Engineer: The target is the sulfur carrier protein ThiS from Gammaproteobacteria: MEVLVNGETKQVSSDTLQSLLKELAFEGDFAVAVNSEFVPRSLYAEQAIQSGDQIDVLSPIAGG

The starting design is an antibody Fv: VH: EVQLVQSGAEVKKPGESLKISCKGSGYTDDYPGPAWVRQMPGKGLEWMGMIFEDYGVARYSPSFQGQVTISADKSITTAYLQWSSLKASDTAMYYCAREIHNGITILEYWGQGTLVTVSS VL: DIVMTQTPLSSPVTLGQPASISCRSSQSLVNSNGINNLSWLQQRPGQPPRLLIYKVSNRVSGVPDRFSGSGAGTDFTLKISRVEAEDVGVYYCMQSMTSTATFGGGTKVEIK

How does it sit on the target?

Analyst: The prediction cannot place it with any confidence. All structures and outcomes here are computed, and none has been checked by experiment. HC and LC mark the binder's heavy and light chains, each numbered sequentially.

Engineer: The first trial is HC F52T + LC S99T, in CDR-H2 and CDR-L3, where neither residue has reliable contacts to describe. What happens?

Analyst: It is a poorer predicted binder, so the start remains the parent sequence, the one each trial builds on. The variant's placement is also uncertain, leaving no structural explanation.

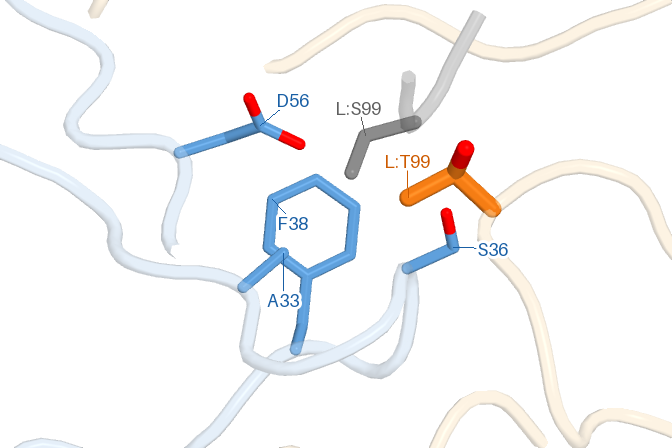
LC S99T near target Ala33, Ser36, Phe38 and Asp56, with the old side chain gray, the new one orange and target residues blue. Throughout, dashed lines are the polar contacts of just the one model drawn; the discussion ignores those that don't recur across predictions.

Engineer: What about HC A58T + G103N, in CDR-H2 and CDR-H3, again with no known contacts?

Analyst: The modelled interface improves, and this becomes the parent sequence. A credible pose appears, although HC Thr58 makes no consistent contact and HC Asn103 only grazes target Ser36 and Glu37. Replacing a flexible glycine may steady the loop, but neither change can be credited separately.

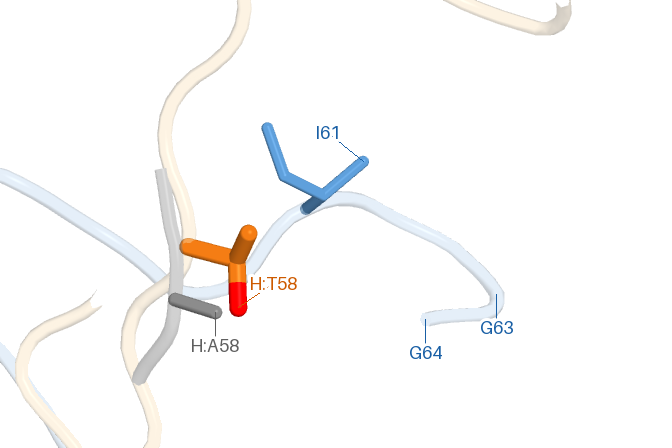
HC A58T with target Ile61, Gly63 and Gly64.

Engineer: In that pose, HC Tyr55 lies against target Phe30, Ala31, Phe38 and Arg41, hydrogen bonding to the arginine's backbone. LC Ser32, in CDR-L1, bonds to target Asn35 and Asp53, and LC Ser99 touches target Leu58. How does HC Y55E + LC S32T + LC S99R fare?

Analyst: The modelled interaction gets much weaker, and the pose becomes unreliable. Putting a charged glutamate on a largely nonpolar patch is a plausible cause, though either LC change could contribute.

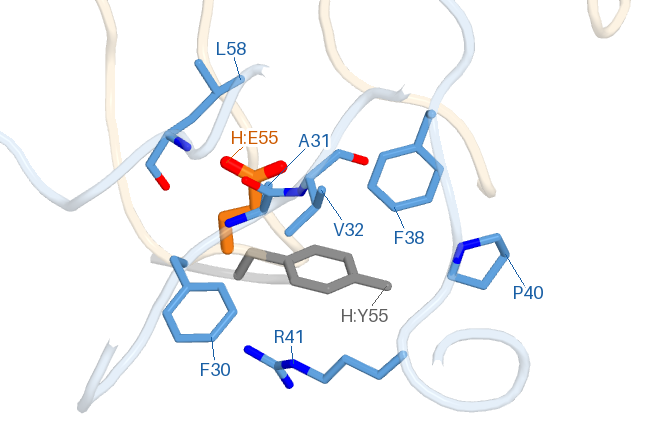
HC Y55E laid onto the parent's pose, near target Phe30, Ala31, Phe38 and Arg41.

Engineer: Next is HC D29L + V57A + N102K. HC Asp29, in CDR-H1, has no stable contact, HC Val57 touches target Phe30, Leu58 and Ser59, and HC Asn102 pairs backbone to backbone with target Phe38.

Analyst: This is a better predicted binder, and all three changes carry forward. HC Lys102 keeps the backbone bond and adds a salt bridge to target Glu37. HC Ala57 still meets target Leu58 and Ser59, while HC Leu29 finds no steady partner. Elsewhere, HC Arg59 gains bonds to target Asn6 and Asp56, though HC Tyr55 loses some contacts. The new charge pairs may explain the gain.

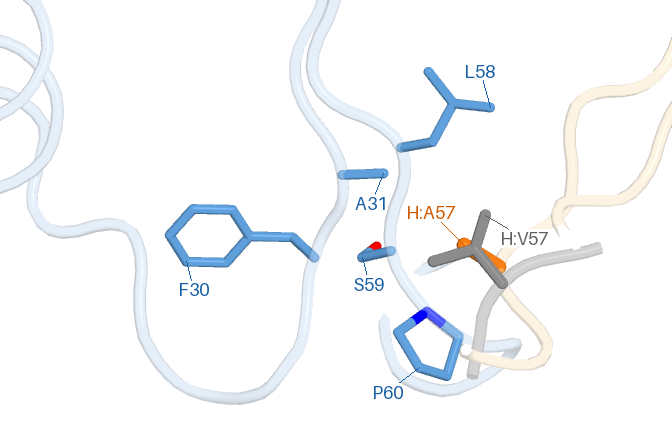
HC V57A beside target Phe30, Leu58 and Ser59.

Engineer: And HC T105A alone? That CDR-H3 threonine has no consistent contact with the target.

Analyst: The modelled interface deteriorates sharply, with no dependable pose left. Direct contacts do not explain it; the threonine may support the loop's shape in this particular sequence.

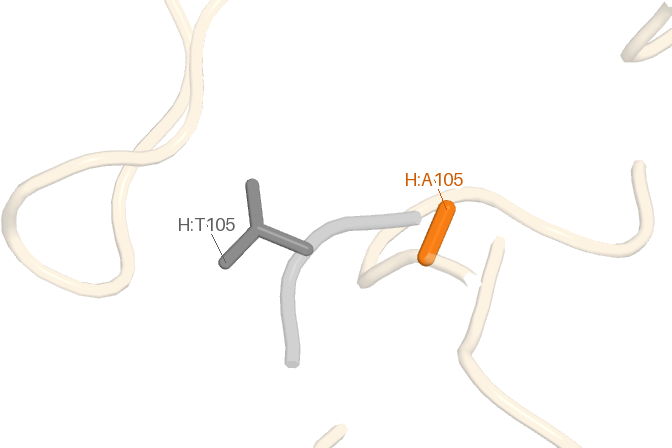
HC T105A laid onto the parent's pose, with no target residue close enough to draw.

Engineer: LC Ser99 now hydrogen bonds to target Asp56 through both backbone and side chain, and touches target Leu58. What does LC S99T do by itself?

Analyst: It gives a poorer predicted binder. Threonine keeps the backbone bond and rests against target Asp56, but loses the side-chain bond and the leucine contact. LC Asn31 and Asn37 also lose bonds to target Asn35 and Ser36, so the added methyl may shift how the light chain sits.

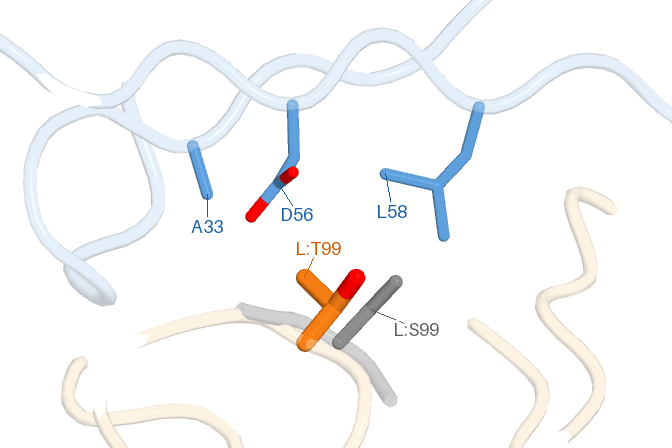
LC S99T beside target Ala33, Asp56 and Leu58.

Engineer: Consider HC Y55W + K102Q. The tyrosine touches target Phe30 and hydrogen bonds to Arg41, while the lysine holds target Glu37 and Phe38.

Analyst: The modelled interaction gets far weaker, and the binder cannot be placed reliably. Glutamine lacks the charge for a salt bridge, and tryptophan may be too bulky for the tyrosine's site. Either could be responsible.

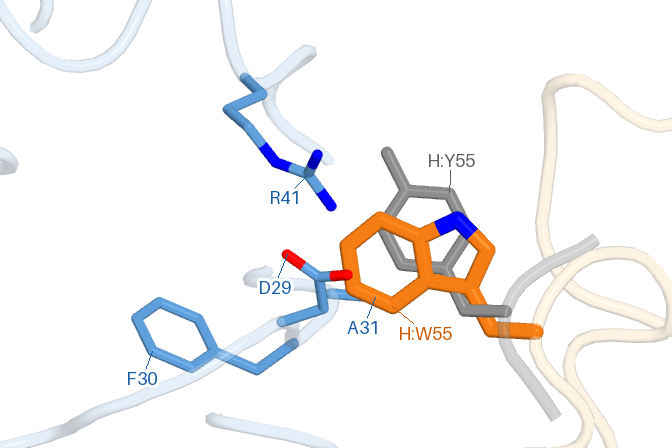
HC Y55W near target Asp29, Phe30, Ala31 and Arg41.

Engineer: What of HC P32D + LC S32N? The CDR-H1 proline rests on target Phe38, and the serine bonds to target Asn35 and Asp53 beside Gly52.

Analyst: That is a much poorer predicted binder, with no trustworthy pose. Aspartate probably suits an aromatic neighbour less than proline's nonpolar ring does, and asparagine may be too long to reproduce the serine's bonds.

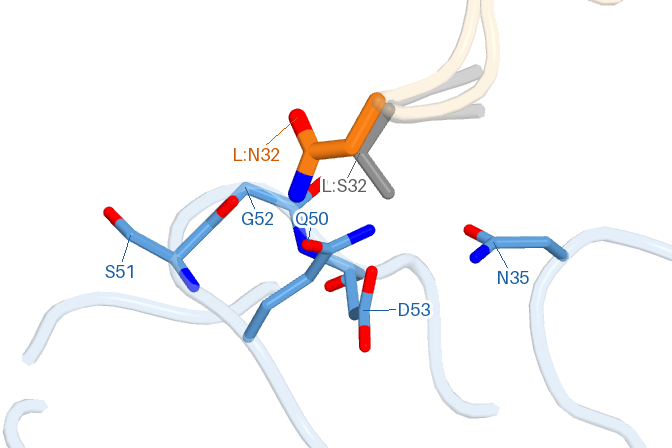
LC S32N laid onto the parent's pose, near target Asn35, Gln50, Gly52 and Asp53.

Engineer: LC S99V replaces the serine that bonds to target Asp56 and touches Leu58. What is the result?

Analyst: The modelled interaction gets stronger, and valine joins the parent sequence. It keeps the backbone bond and sits against target Asp56. HC Tyr55 regains target Phe38, HC Asn103 settles against target Glu37, and LC Ser32 adds a backbone bond to target Gln50, though HC Met50 and Ile104 lose some packing. Threonine has a similar shape and the same local contacts with the opposite outcome, so the gain may come from how a fully nonpolar side chain seats the surrounding loops.

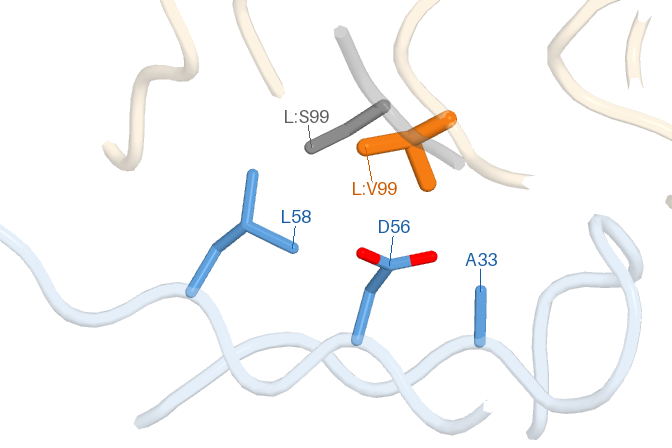
LC S99V beside target Ala33, Asp56 and Leu58.

Engineer: HC Ile104 pairs with the backbone of target Ser36 and leans on Phe38. How does HC I104V compare?

Analyst: The modelled interface is essentially unchanged, and the parent sequence keeps isoleucine. Valine preserves both contacts and also nestles against target Ser36, suggesting that isoleucine's extra carbon adds little.

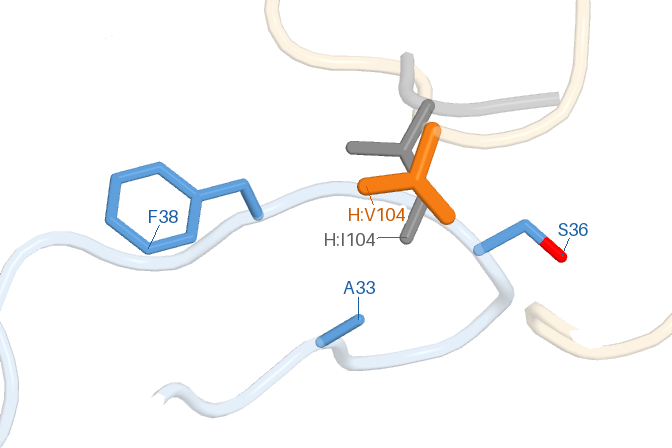
HC I104V with target Ala33, Ser36 and Phe38.

Engineer: In CDR-L3, LC Ser96 and Met97 both bond to target Ser36 through their backbones. What happens with LC S96G + M97F?

Analyst: The modelled interface deteriorates greatly. Both bonds survive, and the phenylalanine reaches target Gln54, but LC Thr98 and Val99 lose their backbone bonds to target Ser36 and Asp56, respectively. A flexible glycine beside a bulky ring may distort the loop.

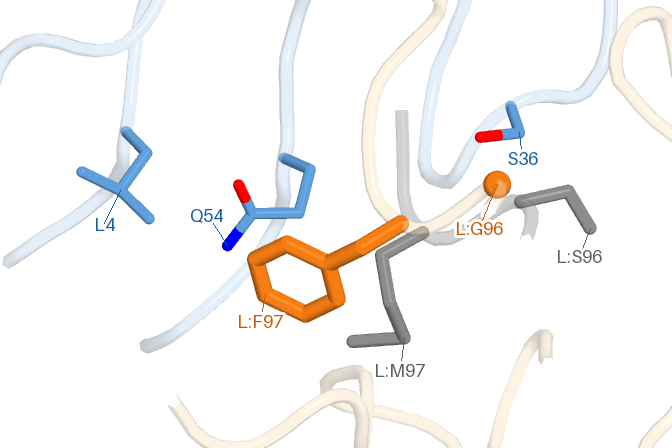
LC S96G + M97F near target Leu4, Ser36 and Gln54.

Engineer: And LC S32T + S96G + M97F? This also replaces the serine that contacts target Asn35, Gln50, Gly52 and Asp53.

Analyst: It is a poorer predicted binder than the parent sequence, though by less than the pair alone. LC Thr32 hydrogen bonds to target Asn35, Gln50 and Asp53, which may partly compensate, but the same CDR-L3 backbone bonds are missing.

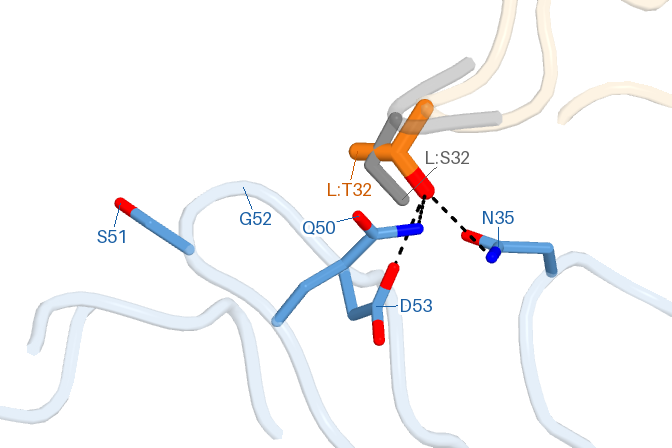
LC S32T among target Asn35, Gln50, Gly52 and Asp53.

Engineer: What does LC M97F do alone, where methionine's only contact is its backbone bond to target Ser36?

Analyst: The modelled interaction gets weaker. That bond remains, but backbone bonds from LC Thr98 to target Ser36 and from LC Ser32 to target Gln50 disappear. The ring seems to disturb nearby residues, and the pair's larger loss suggests that LC S96G adds its own cost.

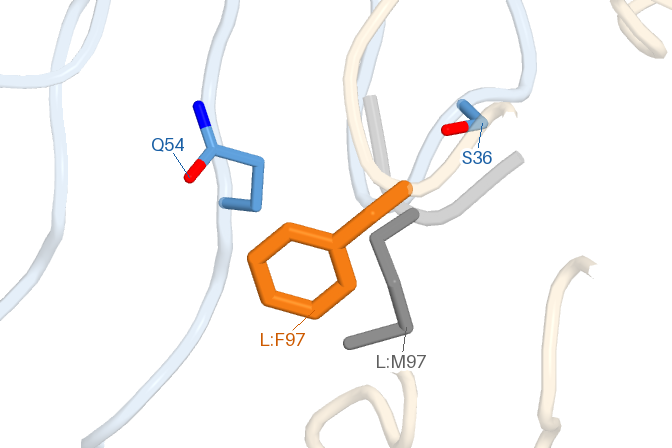
LC M97F beside target Ser36 and Gln54.

Engineer: Take HC I104V + HC T105A + LC S32T. The isoleucine contacts target Ser36 and Phe38, the threonine just brushes target Ser36, and the serine bonds to target Asn35, Gln50 and Asp53.

Analyst: Predicted binding is about level, so the parent sequence stays. HC Val104 and LC Thr32 keep those partners, HC Ala105 has none, and LC Lys55 loses its salt bridge to target Glu37. HC T105A is tolerated here despite its earlier large cost, so its effect appears to depend on the surrounding sequence, in a way the contacts do not explain.

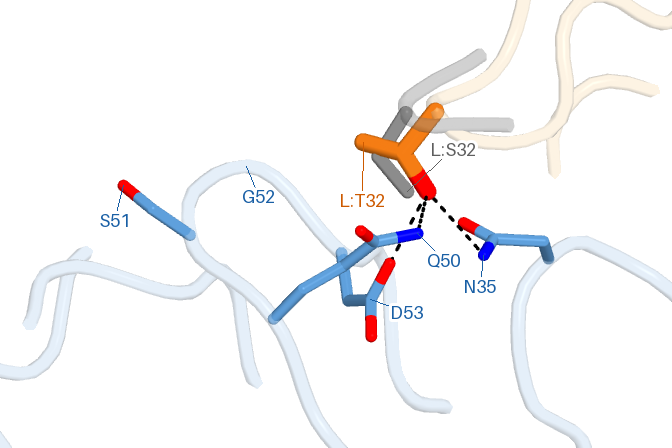
LC S32T with target Asn35, Gln50, Ser51, Gly52 and Asp53.

Engineer: HC Phe52 lies against target Ala31 and Phe38. What about HC F52I?

Analyst: The modelled interaction holds roughly steady, and the change is not kept. Isoleucine covers the same residues, so nonpolar bulk may be enough here. The salt bridge from LC Lys55 to target Glu37 again goes without evident cost.

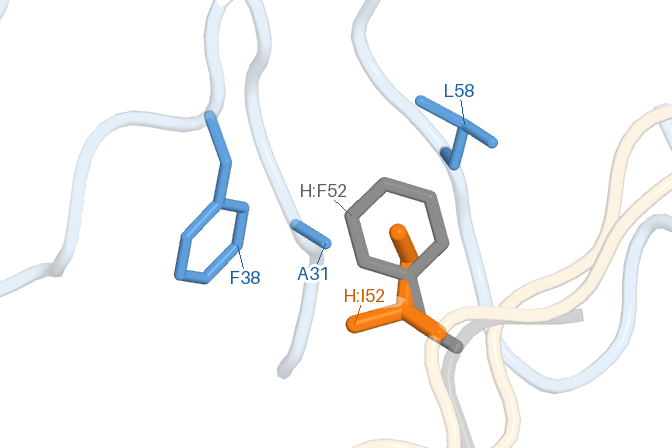
HC F52I near target Ala31, Phe38 and Leu58.

Engineer: How does HC R59L + LC N33S + LC V99N fare? The arginine bonds to target Asn6, forms a salt bridge with Asp56 and touches Leu58. The asparagine bonds to target Gln50, and the valine holds target Asp56.

Analyst: The result is a far poorer predicted binder whose placement is uncertain. Altering both partners of target Asp56, including the positive one, is a likely cause, but the individual effects cannot be separated.

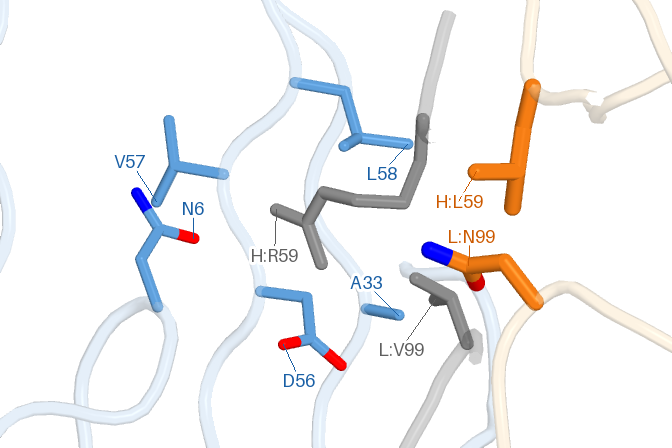
HC R59L + LC V99N around target Asn6, Asp56 and Leu58.

Engineer: And HC I104F + LC T98L? Both old residues make backbone bonds to target Ser36, with the isoleucine against target Phe38 and the threonine against target Gln54.

Analyst: There is a large deterioration in the modelled interface. HC Phe104 keeps the old contacts and adds target Ala33, whereas LC Leu98 only skims its partners and LC Val99 loses its backbone bond to target Asp56. The damage appears in CDR-L3, though the larger HC ring could help displace that loop.

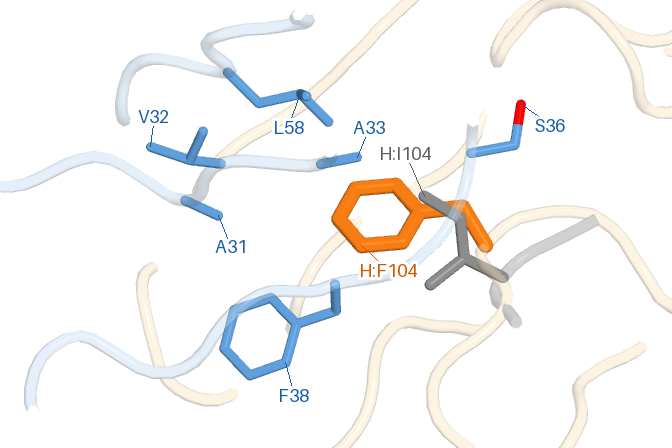
HC I104F near target Ala33, Ser36 and Phe38.

Engineer: What about HC K102Y + HC I104N + LC V99Y? These positions make backbone bonds to target Phe38, Ser36 and Asp56, respectively, and the lysine pairs with target Glu37.

Analyst: The modelled interaction gets much weaker, and the pose shifts. HC Tyr102 lies on target Phe38 and Pro40, HC Asn104 has no steady contact, and LC Tyr99 meets target Ala33, Phe38 and Leu58. HC Asp54 gains a salt bridge to target Arg41, but those of HC Lys102 and Arg59 are gone. The new contacts apparently cannot replace the original backbone pairing and charge pairs.

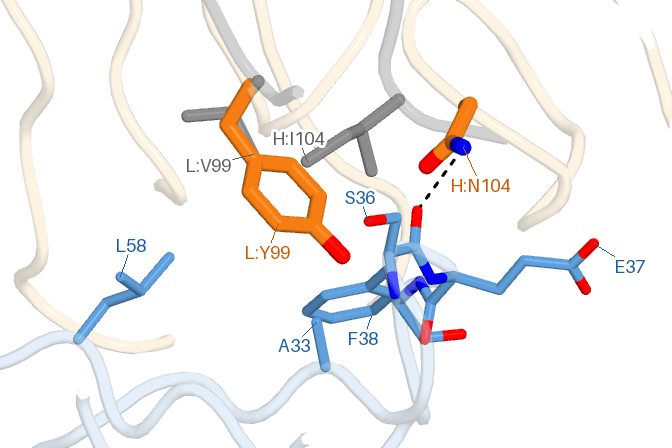
HC I104N + LC V99Y near target Ala33, Ser36, Phe38 and Leu58, with the parent laid onto the new pose.

Engineer: Which design comes out best overall?

Analyst: The one carrying HC D29L + V57A + A58T + N102K + G103N and LC S99V. It is a far better predicted binder than the start, with a moderately confident interface: VH: EVQLVQSGAEVKKPGESLKISCKGSGYTLDYPGPAWVRQMPGKGLEWMGMIFEDYGATRYSPSFQGQVTISADKSITTAYLQWSSLKASDTAMYYCAREIHKNITILEYWGQGTLVTVSS VL: DIVMTQTPLSSPVTLGQPASISCRSSQSLVNSNGINNLSWLQQRPGQPPRLLIYKVSNRVSGVPDRFSGSGAGTDFTLKISRVEAEDVGVYYCMQSMTVTATFGGGTKVEIK

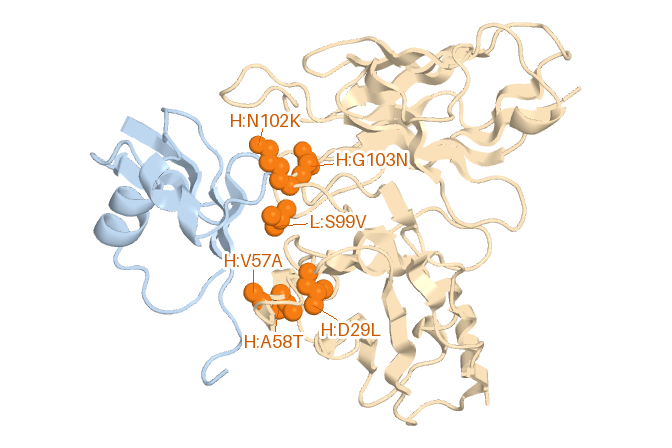
The whole final complex, with the target pale blue, the binder pale orange and side chains that differ from the start as orange spheres.

Engineer: So what does this target want from a binder?

Analyst: The predictions favor backbone bonds from HC Lys102 and Ile104 to target Phe38 and Ser36, and from LC residues 96 to 99 to target Ser36 and Asp56. Positive side chains at HC 102 and 59 complement target Glu37 and Asp56. The target's nonpolar patch around Phe30, Ala31 and Phe38 suits HC Pro32, HC Tyr55, phenylalanine or isoleucine at HC 52, and isoleucine or valine at HC 104. A small hydroxyl side chain at LC 32 fits among target Asn35, Gln50 and Asp53, and valine is favored over serine or threonine at LC 99.

They disfavor phenylalanine at LC 97, especially beside glycine at LC 96. With less certainty, since these changes come in combinations, they also argue against acidic residues on the nonpolar patch, removing the HC salt bridges, and larger side chains at LC 98 or 99.